# Side-chain requirements of a minibinder against a DUF4864 domain

The site on this DUF4864 domain-containing protein from Lichenihabitantaceae poses a problem of mixed chemistry. Its strands expose aliphatic and aromatic side chains among threonines and lysines, with loops and helices at the margins. A binder must cover the nonpolar surface while accommodating the polar groups. All structures here are models, and every effect on binding is a prediction drawn from them rather than a measurement.

Target sequence: MADGDAPDAAAQTAIQSVITQQLNALQSEDGTTAESFASPGIKEKFPDPGAFMSMVHQSYSALVHPKSTHFGDLSQTALGLVQKMTIVDSKGGVWTAAYTMTQVDGQWRISGCFMLKSEAVEA

Starting design, a 90-residue minibinder: MSLEEKIKLGNEIIDLFLEMFNLVSQPDFSPNDPEDMKKLKRMAKKYVRLLEMAGAGENIKPNWGFSEKQEEHFYIIESLVKKLKKEAKQ

Backbone model:
């Protein structure tokens, strides 16, 4: 396999669908629906959907109104399956997101997200 | 940097972080074993250099859903990276 333990296409499709649905909910400011795609651990930390949306606006604002998003690799890691996604934010900034995924009762759910902005220091 | 180059750099940084996490998560990894830490340090040095190229001043933040064990593994990486960033600044 090109990247070792590549997940099957059905898992990839399902995972990308879950992330896409959460993104749509975030853009609609629908915290209840956005949290429905998250793991129980996230819901325990943010039991109020309004608090969840506030955290997203404070720490993950690039996800709310991106200019574009493009899925990258899906890989098996010690954190489980990780789905990367490139984001171009509304100001043209480039981010790489890594969604950590878990299954809850056979359904894929988002257990976390790392984000890194690539500003690239130029001479 | 082009859009393509920024994407490649971001992917490489995250891949290297995940590789470090995979290493420290191995059942036989020990932070007290000098050979295990030497392997981790080589990856961490590259990771710090890539973060500097990206203009990223902060480390990747911990996942909200980390188990107690995953937090311990993350702490090993974070402690080493912070030390290396201090050394790079003089």
């Amino acid at each position: 396999m090109a990247d070792g333990d590549a997940p099957d296409a059905a898992a990839q499709t399902a995972i990308q669908s879950v992330i896409t649905q959460q993104l749509n909910a975030l853009q609609s400011e629908d915290g209840t629906t956005a949290e429905s795609f998250a793991s129980p651990g996230i819901k325990e930390k943010f039991p109020d959907p309004g608090a969840f949306m506030s955290m997203v606006h404070q720490s993950y604002s690039a996800l709310v109104h991106p200019k574009s998003t493009h899925f990258g690799d899906l890989s098996q890691t010690a954190l489980g399956l990780v789905q990367k996604m490139t984001i171009v934010d509304s100001k043209g900034g480039v981010w790489t997101a890594a969604y950590t995924m878990t299954q809850v009762d056979g359904q894929w759910r988002i257990s976390g997200c790392f984000m890194l902005k690539s500003e690239a220091v130029e001479a | 940097m082009s859009l393509e180059e920024k994407i490649k750099l971001g992917n490489e940084i995250i891949d290297l972080f995940l590789e470090m996490f995979n290493l420290v998560s191995q059942p036989d990894f020990s932070p007290n074993d000098p050979e295990d830490m030497k392997k981790l340090k080589r990856m961490a040095k590259k990771y710090v250099r890539l973060l500097e190229m990206a203009g990223a001043g902060e480390n990747i933040k911990p996942n909200w859903g980390f188990s107690e064990k995953q937090e311990e593994h993350f702490y090993i990486i974070e402690s080493l990276v912070k030390k290396l960033k201090k050394e790079a600044k003089q």

The binder lays helix 1 across the target's strands, and the loop after helix 2 reaches toward the target's helices. Each mutant is built from, and compared with, the best design so far, called the incumbent.

## I13->M/D15->E/F21->E

The change I13->M/D15->E/F21->E is predicted to leave the binder's hold on the target far looser. In helix 1, M13 still meets target L116, and E15 preserves the salt bridge to target K84. E21, however, puts a carboxylate where an aromatic ring covered target A78 and L79, and binder N22 loses its hydrogen bond to the target backbone. Charge against a nonpolar loop is a plausible cost, though the mutations are not separated.

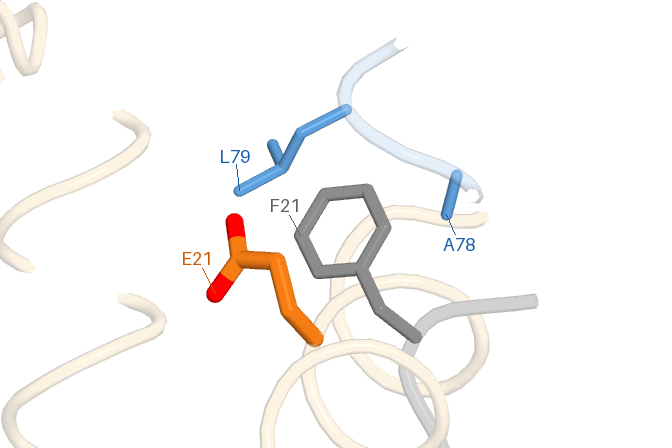
F21->E beside target A78 and L79, with the old side chain gray, the new one orange and target residues blue. Throughout, dashed lines are the polar contacts of just the one model drawn; some don't hold up in repeat predictions, and the text doesn't count them.

## N22->L

Should N22->L be made, recognition of the target is expected to deteriorate. The helix 1 asparagine hydrogen-bonds to the backbone of target A78. Leucine touches the same residue but cannot form that bond, which probably explains the loss.

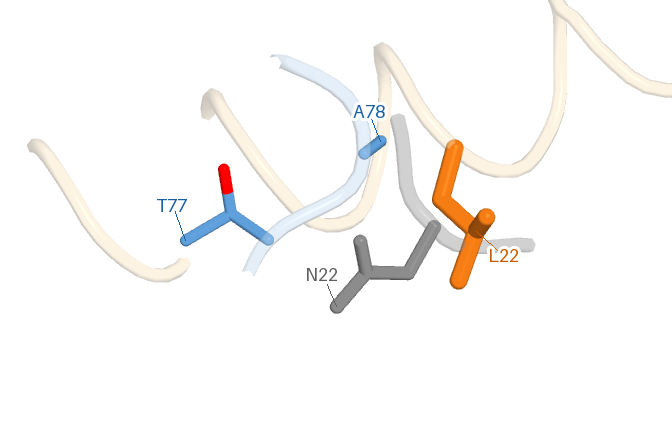
N22->L with target T77 and A78.

## N63->T

The N63->T mutant's predicted binding parallels the incumbent's. This loop residue exchanges a hydrogen bond to target T100 for one to target Y60, leaving target G112 but staying against target F114. The original polar partner appears replaceable.

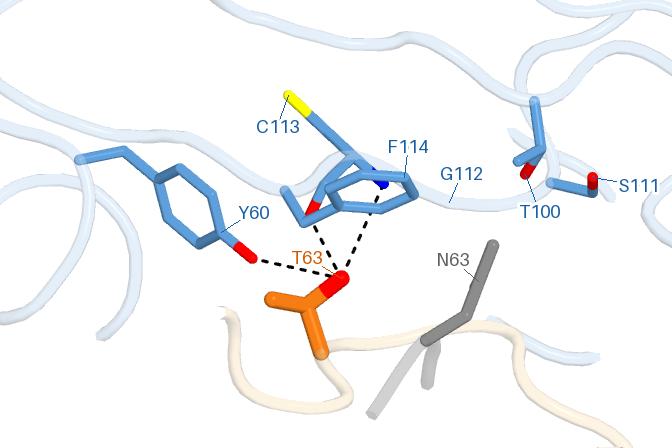
N63->T with target Y60, T100, G112 and F114.

## G55->A

For G55->A, the prediction is essentially no effect on binding. The loop glycine only grazes target E119 and V121. Alanine rests against E119, but a methyl group presumably gains little beside a charged side chain.

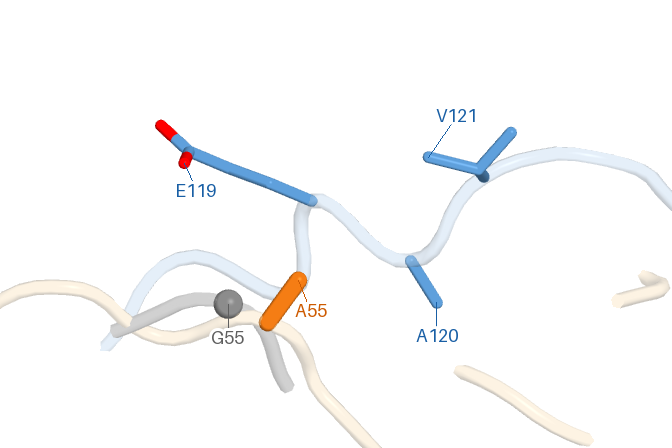
G55->A with target E119, A120 and V121.

## L18->M

The computed verdict on L18->M is detrimental. Leucine in helix 1 fits against target T77 and V82, and methionine additionally reaches target L79 and F114. Meanwhile, binder F21 and N22 lose their nonpolar contact and hydrogen bond, respectively, with target A78. The longer side chain may unsettle its neighbors.

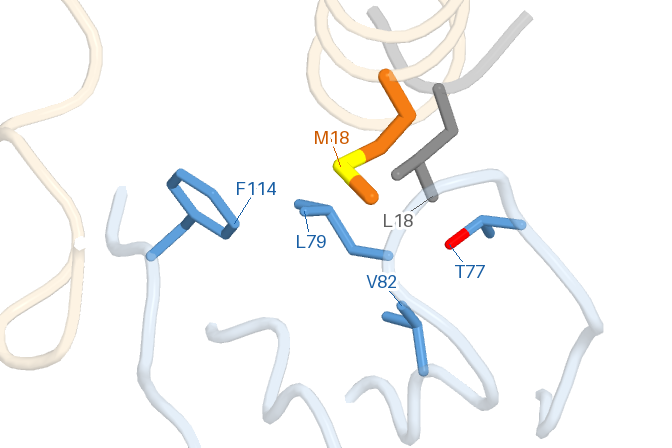
L18->M with target T77, L79, V82 and F114.

## W64->P

Against the incumbent, W64->P wins on predicted affinity. The loop tryptophan spreads over target I42, K45, M55, Y60 and G112. Proline instead touches target F46, with a backbone hydrogen bond to target K45, and binder N63 gains a hydrogen bond to the backbone of target C113. A stiffer, better-seated loop may outweigh the surface surrendered. This mutant becomes the incumbent.

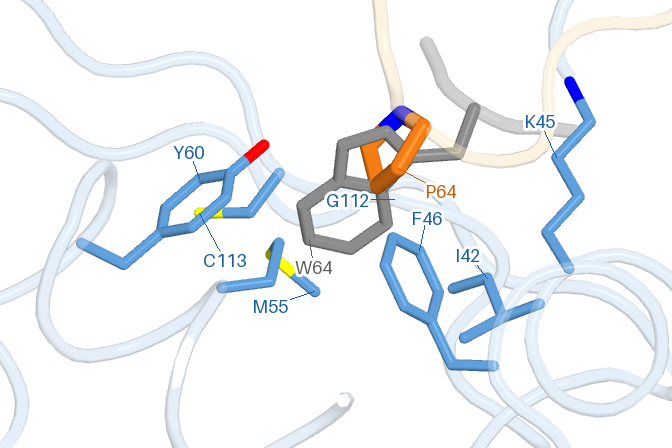
W64->P with target I42, K45, F46, M55, Y60 and C113.

## F21->H

The change F21->H is predicted to loosen the binder's hold. Both rings lie against target L79, but histidine is more polar and may suit a leucine less well. Nearby in helix 1, binder N22 loses contact with target T77.

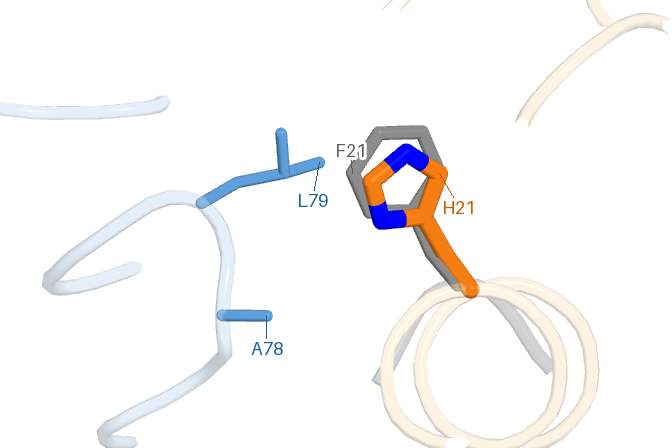
F21->H with target A78 and L79.

## M1->I/K6->L/P64->W

With M1->I/K6->L/P64->W, modeled recognition deteriorates. The N-terminal I1 gains contact with target A120, while L6 in helix 1 meets target V94 but forfeits the lysine's hydrogen bond to the A120 backbone. The restored W64 touches target K45, F46 and M55, and binder N63 loses its bond to target C113. This agrees with the earlier preference for proline, although the other mutations may contribute.

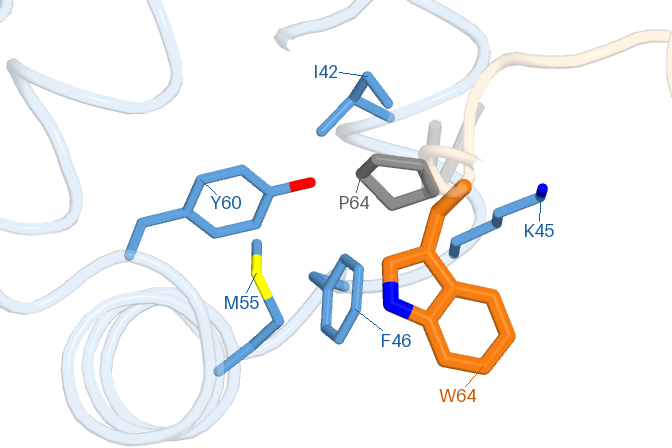
P64->W with target K45, F46 and M55.

## D15->L/N22->G/G65->E

In predicted binding, D15->L/N22->G/G65->E underperforms the incumbent by a wide margin. Helix 1 gives up both the salt bridge to target K84 and the hydrogen bond to target A78. In the loop, E65 reaches target I42 and hydrogen-bonds to target Y60, apparently without making up for those polar anchors.

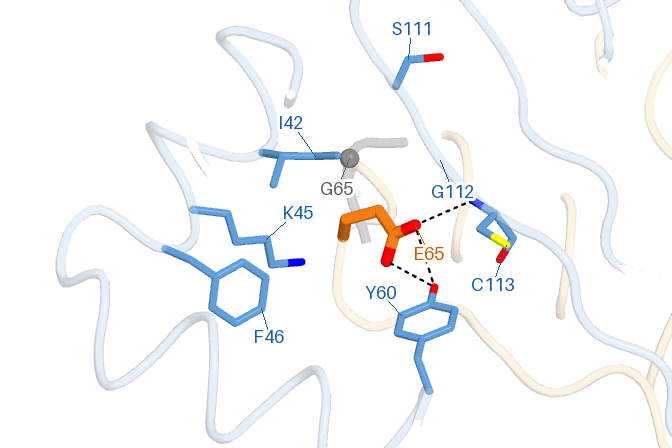
G65->E with target I42, K45, Y60 and S111.

## D15->W/L18->F/A56->Y

For D15->W/L18->F/A56->Y, the prediction is sharply reduced binding. F18 extends over more of the target, including A98 and T100, and the loop residue Y56 lies along target L116 to S118, hydrogen-bonding to the S118 backbone. W15, however, cannot pair with the charge of target K84. The lost salt bridge, crowding by the new rings, or both may be responsible.

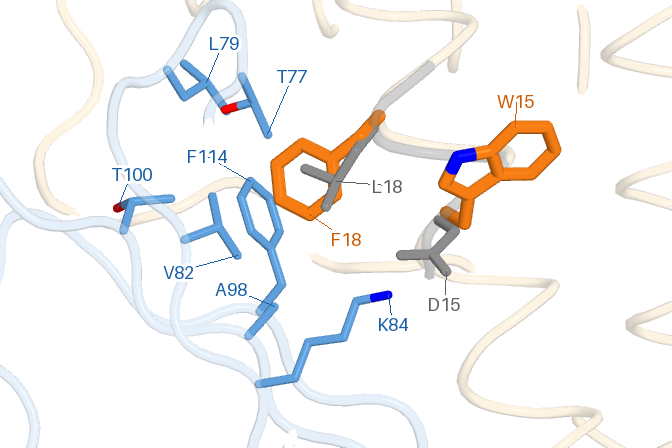
L18->F and D15->W with target V82, K84, A98, T100 and F114.

## L3->I/F21->P/P31->V

The computed verdict on L3->I/F21->P/P31->V is strongly detrimental. I3 keeps the contact with target V94, and position 31 stays clear of the target. P21 abandons target L79, as does binder F66. Proline also lacks the amide hydrogen that a helix uses, so distortion of helix 1 is a likely contributor.

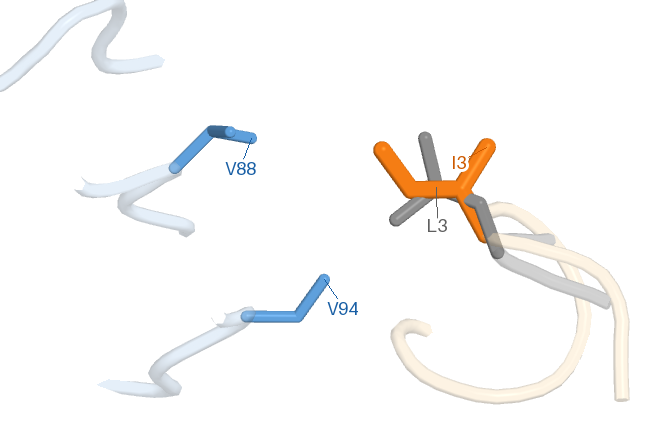
L3->I with target V88 and V94.

## I14->L/D15->N/F21->L

Against the incumbent, I14->L/D15->N/F21->L loses heavily on predicted affinity. L14 retains target K84 and T96 and adds A97 and L116. N15 reduces the salt bridge with target K84 to a hydrogen bond, L21 shifts from target L79 to F114, and binder N22 loses its bond to target A78. The cost may be spread along helix 1.

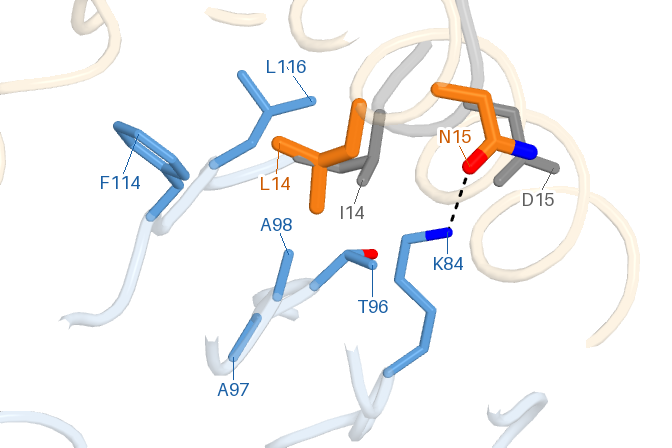
I14->L and D15->N with target K84, T96, A97 and L116.

## L3->R

The change L3->R leaves the modeled hold neither tighter nor looser. The side chain moves from target V94 to V88. At the start of helix 1, arginine can probably lay its aliphatic stem on a valine while keeping its charge in solvent.

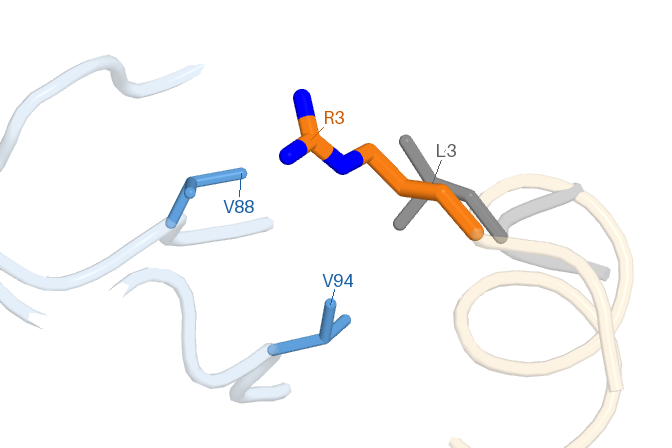
L3->R with target V88 and V94.

## G10->A/D15->I/P64->H

Should G10->A/D15->I/P64->H be made, recognition is expected to deteriorate greatly. A10 in helix 1 remains marginal to the interface, and I15 removes the salt bridge to target K84. H64 adds contacts with target M55 and Y60 and a hydrogen bond to target S59, but binder N63 loses its bond to target C113. Both the missing charge and the missing proline are candidate causes.

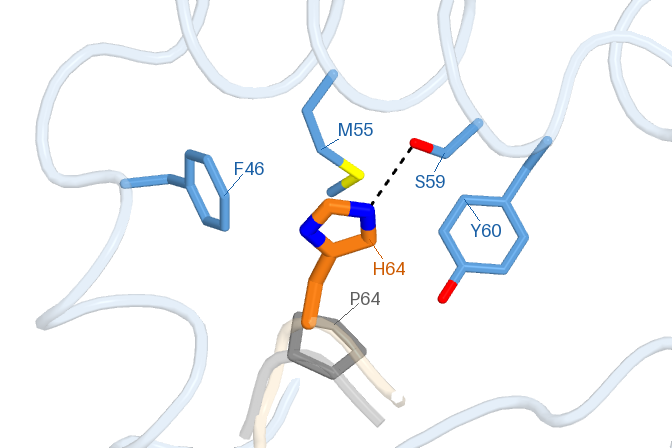
P64->H with target F46, M55, S59 and Y60.

## L3->I/L51->A/A54->K

The predicted binding of L3->I/L51->A/A54->K falls below the incumbent's. I3 again holds target V94. In helix 2, A51 loses the leucine's faint contact with target L116, and K54 skims target S118 to A120 without forming a salt bridge to E119. These small contact changes do not clearly explain the result.

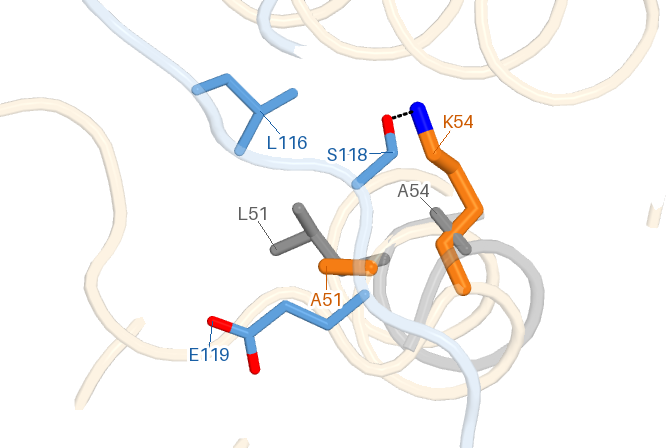
A54->K and L51->A with target L116, S118 and E119.

## G57->M

For G57->M, the predicted effect on binding is negligible. The loop glycine has no persistent target contact, and methionine merely brushes target E119, so it probably remains largely exposed.

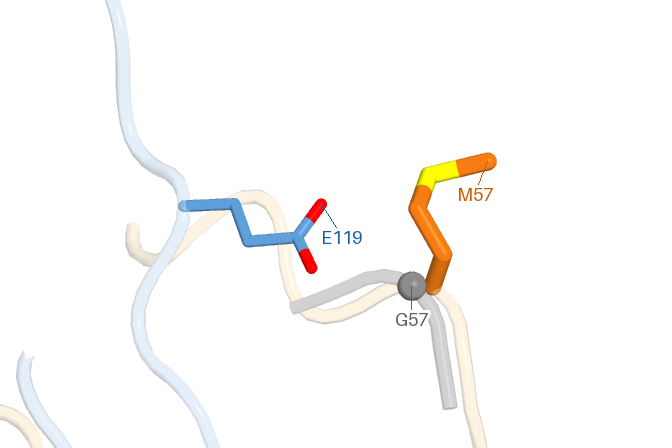
G57->M with target E119.

## F21->H/N63->P/K82->E

The computed verdict on F21->H/N63->P/K82->E is beneficial. H21 covers target A78 and L79, and binder position 82, in helix 3, makes no lasting target contact before or after. P63 gives up the asparagine's hydrogen bonds to target T100 and C113 and sits against target G112, C113 and F114. Binder P64 loses its bond to target K45, while binder L51 and A56 close on target L116.

Consecutive prolines may hold the loop in a complementary shape. Since F21->H alone is unfavorable, the gain plausibly comes from the other mutations or from the combination, but no mutant isolates it. All three are retained.

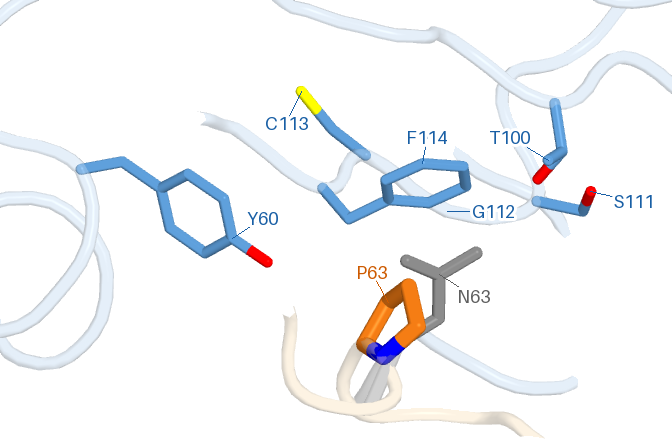
N63->P with target T100, G112, C113 and F114.

## The resulting design

The best design carries F21->H/N63->P/W64->P/K82->E. It is predicted to bind far better than the starting design, and its interface is modeled with confidence.

Final sequence: MSLEEKIKLGNEIIDLFLEMHNLVSQPDFSPNDPEDMKKLKRMAKKYVRLLEMAGAGENIKPPPGFSEKQEEHFYIIESLVEKLKKEAKQ

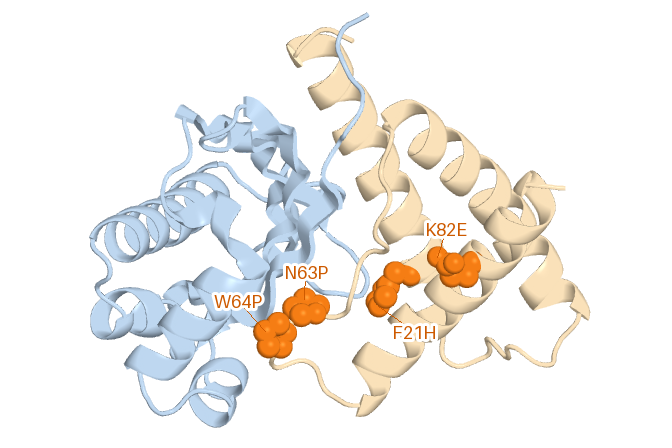
The final complex, with the target pale blue, the binder pale orange and side chains that differ from the start as orange spheres.

## What the target asks of a binder

The predictions favor nonpolar coverage of the strands. Binder I14, F17, I60, P63 and F74 surround target F114, while binder I13, L51 and A56 meet target L116. Leucine is preferred to methionine at binder position 18, beside target V82. At position 21, the favored designs place a ring against target L79, with histidine succeeding only alongside other mutations.

Polar anchors flank this surface. Binder N22 is favored for its hydrogen bond to the backbone of target A78, and binder D15 for its salt bridge to target K84. Every mutant that replaces D15 fares far worse, although each carries other mutations and the glutamate version keeps the bridge.

In the binder's loop, the models favor proline over tryptophan at position 64, facing target F46, M55 and Y60, and accept another proline at 63. Binder positions 3, 55 and 57 tolerate the single substitutions tried, without gain. The predictions discourage removing the polar anchors, placing an acid or a proline at position 21, and enlarging side chains merely to touch more of the target.